User: The target is an alpha/beta hydrolase from Coprobacillaceae, possibly one domain of a larger protein, and the binder is a 70-residue minibinder.

Target sequence: MKKLAVLFPGIGYHCDKPLLYYSKKCLSAYGYEIIEVNYKHFPHMKDKDELIKQAEDIGYKQAEEILKDIPFSTYDEILFVSKSIGTAISARFNEEHHVNAYSIYFTPLSATFKYSLNGIAFHGTNDPWAKTNLIQCACDEAHIPLILYRDANHSLECGDVLVDISNLHDIFLHVIEAIQTVYPL

Starting binder: MLATIRKYAIQMKNAKTAKEMKKVKDDFVKWVKKNGGKFTDREKRLAMYLYYRMINKVKQLEKEEAAAKQ

What is the site like?

Reply: It spans helices, strands and loops, with a mix of nonpolar, polar and acidic side chains. All structures and binding effects here are computed, and none has been tested by experiment.

User: What does K59→R do, in the binder's third helix?

Reply: The starting binder cannot be placed reliably on the target, so K59 has no known partner. Computed binding is essentially unchanged. Arginine keeps the positive charge, the placement stays uncertain, and the start remains the working design.

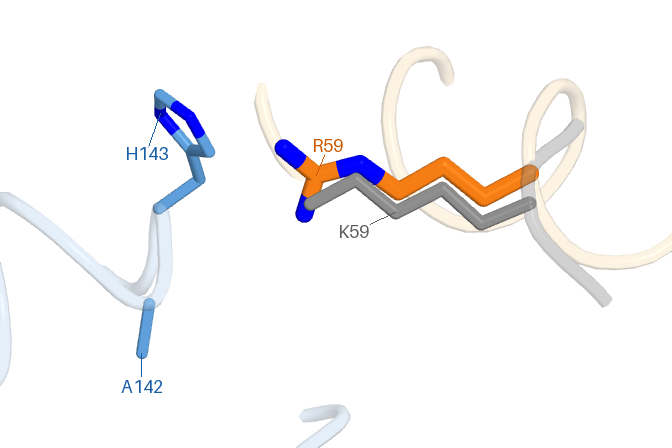
K59→R near target A142 and H143, with the old side chain in gray, the new one in orange and target residues in blue. Throughout, dashed lines are the polar contacts of just the one model drawn; a bond that most other predictions lack is treated as absent in the text.

User: And R45→F, in the same helix?

Reply: R45 has no assignable contacts either. The substitution is predicted to weaken binding and is dropped. It trades a charge for an aromatic ring, but the model is too uncertain to show why that matters.

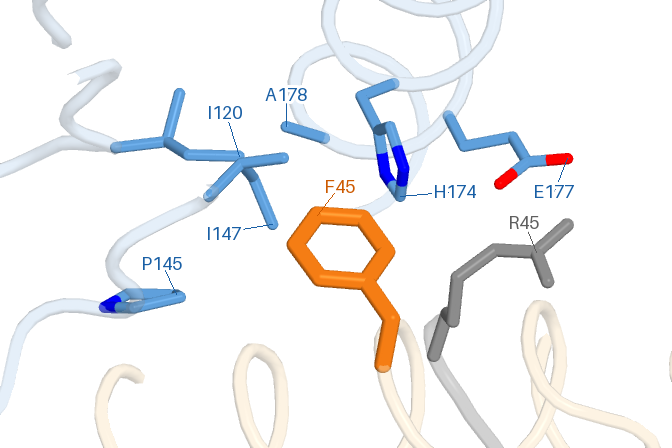
R45→F with target I120, P145, H174 and E177.

User: How about A9→R, in the first helix?

Reply: What A9 touches is unknown at this stage. The design comes out behind in the prediction, so alanine stays. A long, charged side chain may fit poorly here, though there is no dependable pose to confirm it.

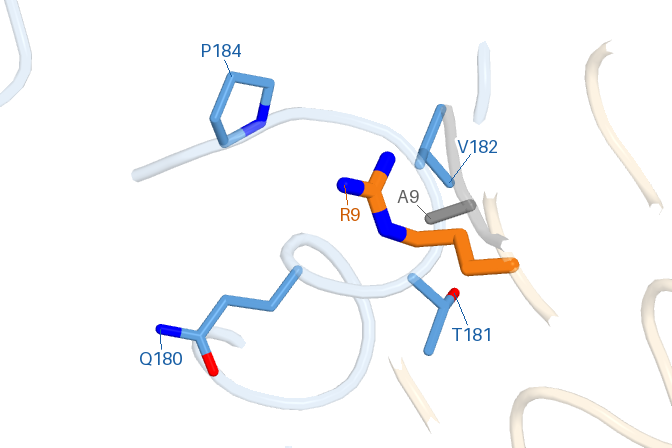
A9→R with target Q180, T181, V182 and P184.

User: What about M12→W, a turn further along?

Reply: M12 also lacks a defined partner. Computed binding goes down, and methionine is retained. The rigid ring may be harder to accommodate than a flexible chain, but the binder's position remains unresolved.

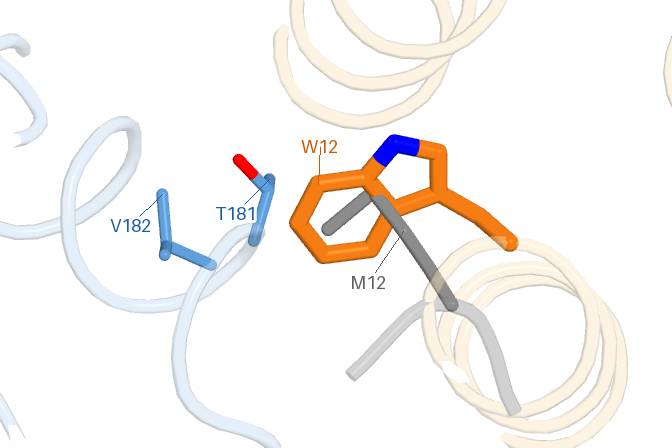
M12→W with target T181 and V182.

User: What happens with Y49→W, in the third helix?

Reply: Y49's contacts cannot yet be read. The design is inferior by the score and is set aside. Tryptophan adds bulk and lacks the hydroxyl, and with no settled pose either could be responsible.

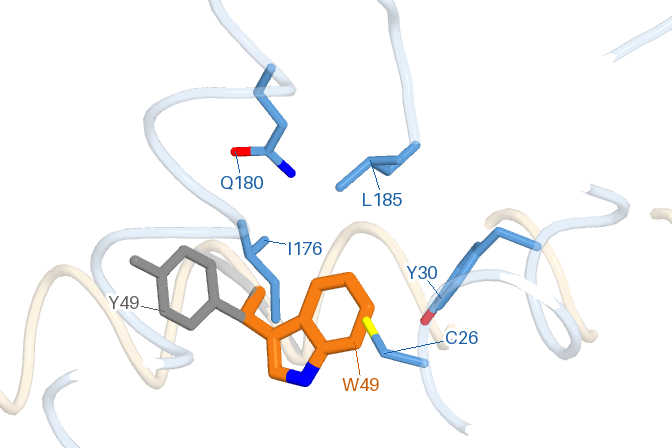
Y49→W with target C26, Y30, I176, Q180 and L185, the old binder overlaid on the new pose.

User: And R45→K?

Reply: R45 is still without an identified partner. Lysine is predicted to weaken binding, so arginine stays. The placement remains unclear, but since both are positive, arginine's reach or its forked hydrogen-bonding tip may matter beyond charge.

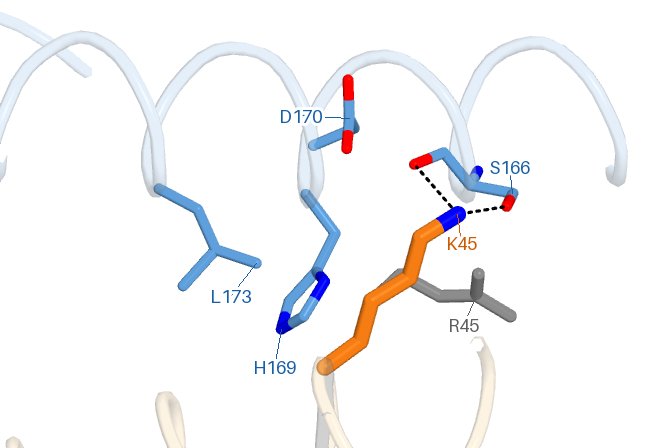
R45→K with target S166, H169, D170 and L173, the old binder overlaid on the new pose.

User: What does R42→Q do, one turn earlier?

Reply: Nothing can be assigned to R42 so far. This design falls behind in the prediction and is discarded. Losing the charge is a possible cause, though the binder again finds no trustworthy position.

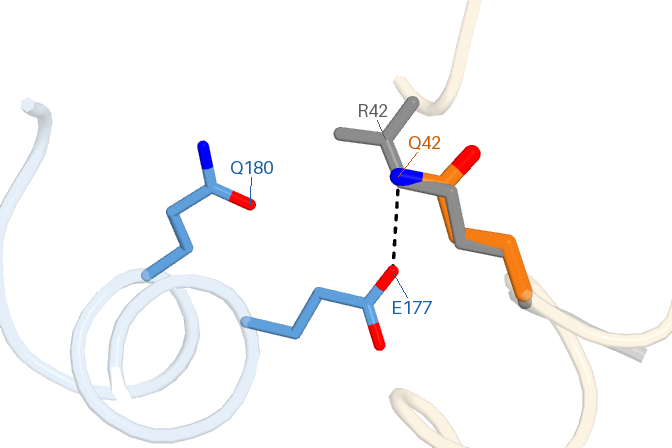
R42→Q with target E177 and Q180.

User: What about Y51→G, also in the third helix?

Reply: Y51 has no established contacts. Computed binding goes up, and this becomes the working design. G51 makes no consistent contact with the target, so contacts do not explain the gain. Removing the ring might let the helices settle differently.

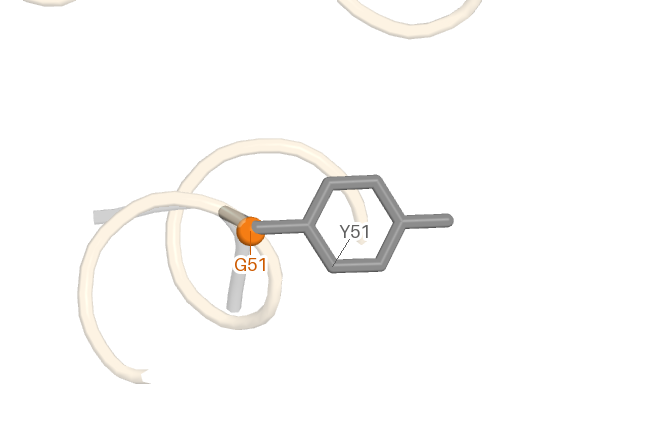
Y51→G, with no target residue close enough to draw.

User: On that background, what does K13→Y do?

Reply: K13, in the first helix, does not engage the target consistently. The substitution is predicted to strengthen binding greatly and joins the working design. Y13 lies against target Y183, P184 and L185. Binder A9 and I10 now meet P184, and M12 meets V182, while binder R53 loses a hydrogen bond to target N118. The ring probably anchors the first helix on this largely nonpolar stretch better than a charged lysine can.

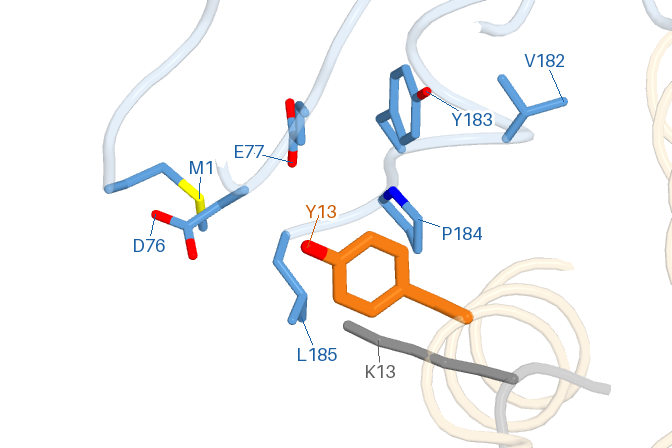
K13→Y with target D76, V182, Y183, P184 and L185.

User: How does R45→F fare in this setting?

Reply: R45 now forms a salt bridge with target E177. Computed binding drops sharply, and the substitution is rejected. The binder loses its defined pose, plausibly because phenylalanine cannot pair with the glutamate.

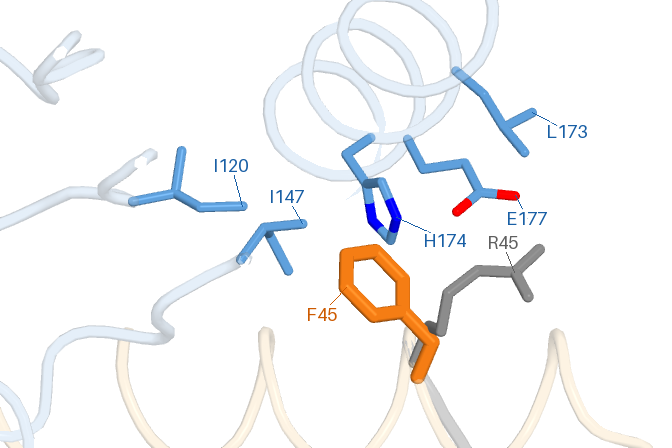
R45→F with target I120, I147, H174 and E177, the variant overlaid on the earlier design's pose.

User: And M48→W?

Reply: M48, in the third helix, rests on target P145. The design is far inferior by the score, so methionine remains. No reliable placement survives, suggesting that tryptophan is too large or rigid for the space beside the proline.

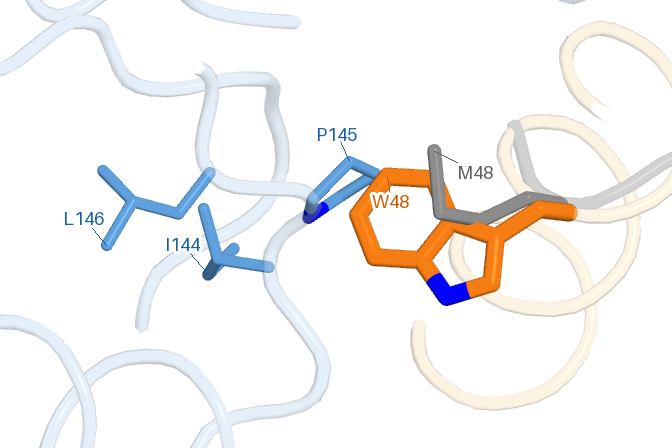
M48→W with target I144, P145 and L146, the variant overlaid on the earlier design's pose.

User: What about Q60→R, further along that helix?

Reply: Q60 sits against target N100 and hydrogen-bonds to it. The design comes out behind in the prediction and is not kept. R60 still touches N100 but without the hydrogen bond. Binder R42 and R53 gain hydrogen bonds to target Q180 and T181, respectively, while binder M12 leaves V182 and Y13 leaves P184 and L185. The binder seems to shift at the expense of its first helix.

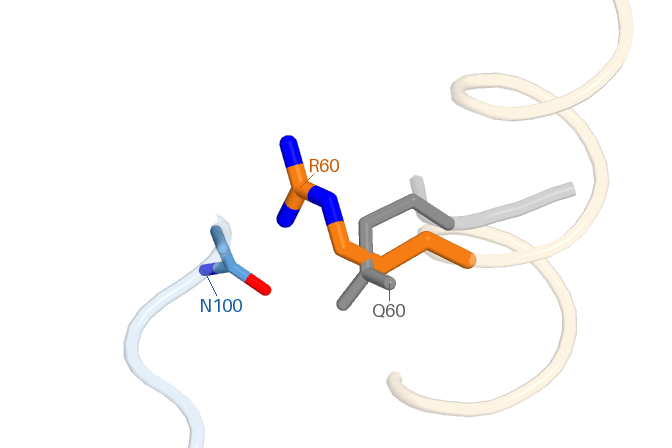
Q60→R with target N100.

User: What if R53→A and Q60→R are made together?

Reply: R53, in the third helix, lies against target Y102, N118 and V182, and Q60 has its hydrogen bond to N100. The pair is predicted to strengthen binding, and both enter the working design.

A53 only grazes those neighbors, while R60 both touches and hydrogen-bonds to N100. Binder Y13 and N56 gain hydrogen bonds to the backbone of target D76 and A142, respectively, and binder K63 forms a salt bridge with E95. Binder Y13 loses P184, Y49 loses T181, and E64 loses its hydrogen bond to N100. Since Q60→R alone falls behind, alanine makes the difference in this pairing, perhaps by giving the helix room to reseat. R53→A is not tested alone.

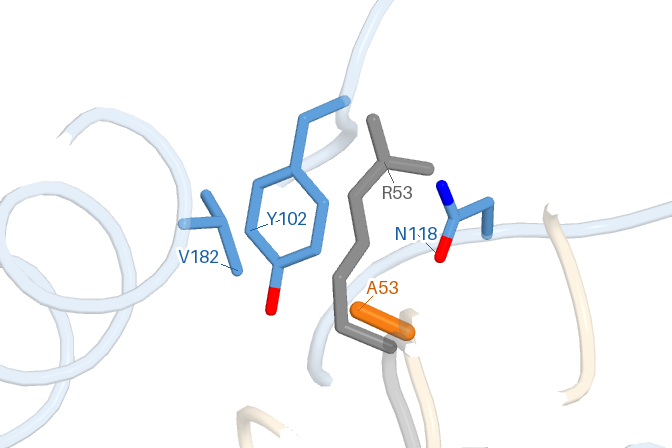
R53→A with target Y102, N118 and V182.

User: What does Y49→N do?

Reply: Y49 nestles among target I120, P145, E177 and A178 and hydrogen-bonds to H174. Computed binding falls steeply, so tyrosine stays. The pose becomes uncertain, probably because asparagine is too short and polar to fill that space. With tryptophan also behind earlier, tyrosine's particular shape and hydroxyl appear to matter.

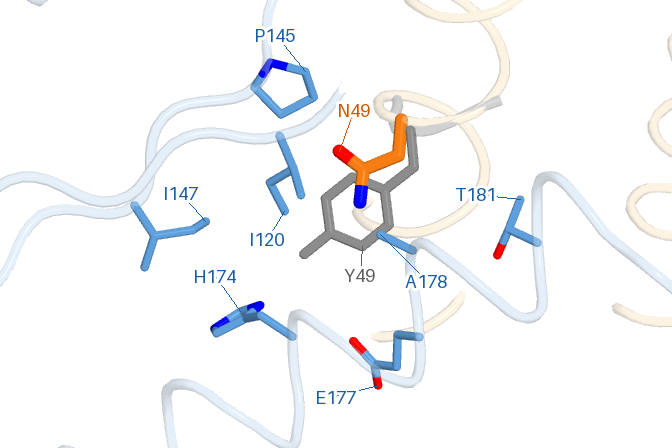
Y49→N with target I120, P145, H174, E177 and A178, the variant overlaid on the earlier design's pose.

User: And R42→L together with M48→W?

Reply: R42 forms a salt bridge with target E177, and M48 contacts P145. The pair comes out far behind in the prediction, and neither is kept. The binder no longer has a dependable position. Leucine cannot make the salt bridge, but M48→W alone is already very costly on an earlier working design, so leucine's share is unknown.

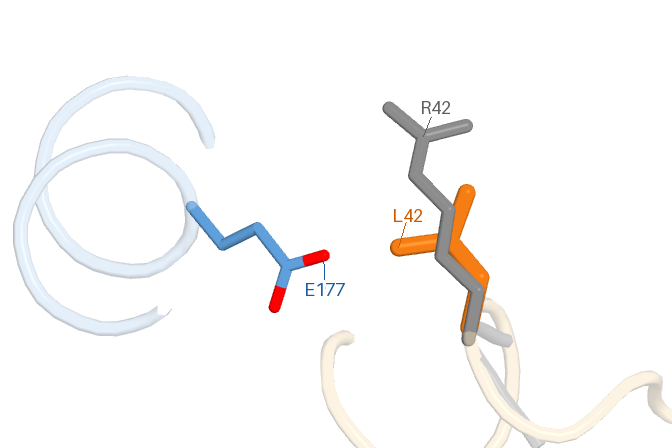
R42→L with target E177, the variant overlaid on the earlier design's pose.

User: Which design is best overall?

Reply: The one carrying K13→Y, Y51→G, R53→A and Q60→R. It is far superior to the start by the score, and its interface is modeled with confidence.

Final binder: MLATIRKYAIQMYNAKTAKEMKKVKDDFVKWVKKNGGKFTDREKRLAMYLGYAMINKVKRLEKEEAAAKQ

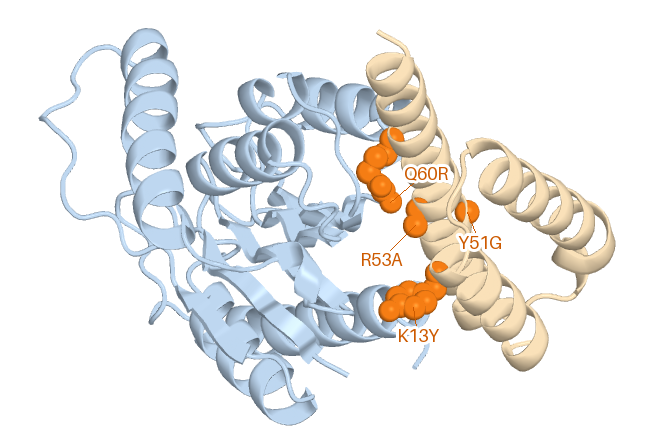
The whole final complex, with the target in pale blue, the binder in pale orange and side chains that differ from the start as orange spheres.

User: What does this target want from a binder?

Reply: The predictions favor a third helix centered on tyrosine at binder position 49, reaching target I120, P145 and H174. Around it, they favor arginines at 42 and 45 to pair with target E177, and flexible methionine at 48 against P145. Further along, binder Y52 and I55 cover target H143, N56 hydrogen-bonds to the target backbone, K59 to H143 and R60 to N100, and K63 pairs with E95. Of these, only 59 and 60 are varied, and arginine at 60 is favored only alongside alanine at 53.

On the first helix, they favor tyrosine at 13 against target Y183, with nonpolar A9, I10 and M12 covering P184 and V182. Glycine at 51 also helps, for reasons the contacts leave open.

The predictions argue most strongly against phenylalanine at 45, tryptophan at 48 and asparagine at 49. They also disfavor arginine at 9, tryptophan at 12 or 49, glutamine at 42 and lysine at 45, though that evidence comes from designs with uncertain placement.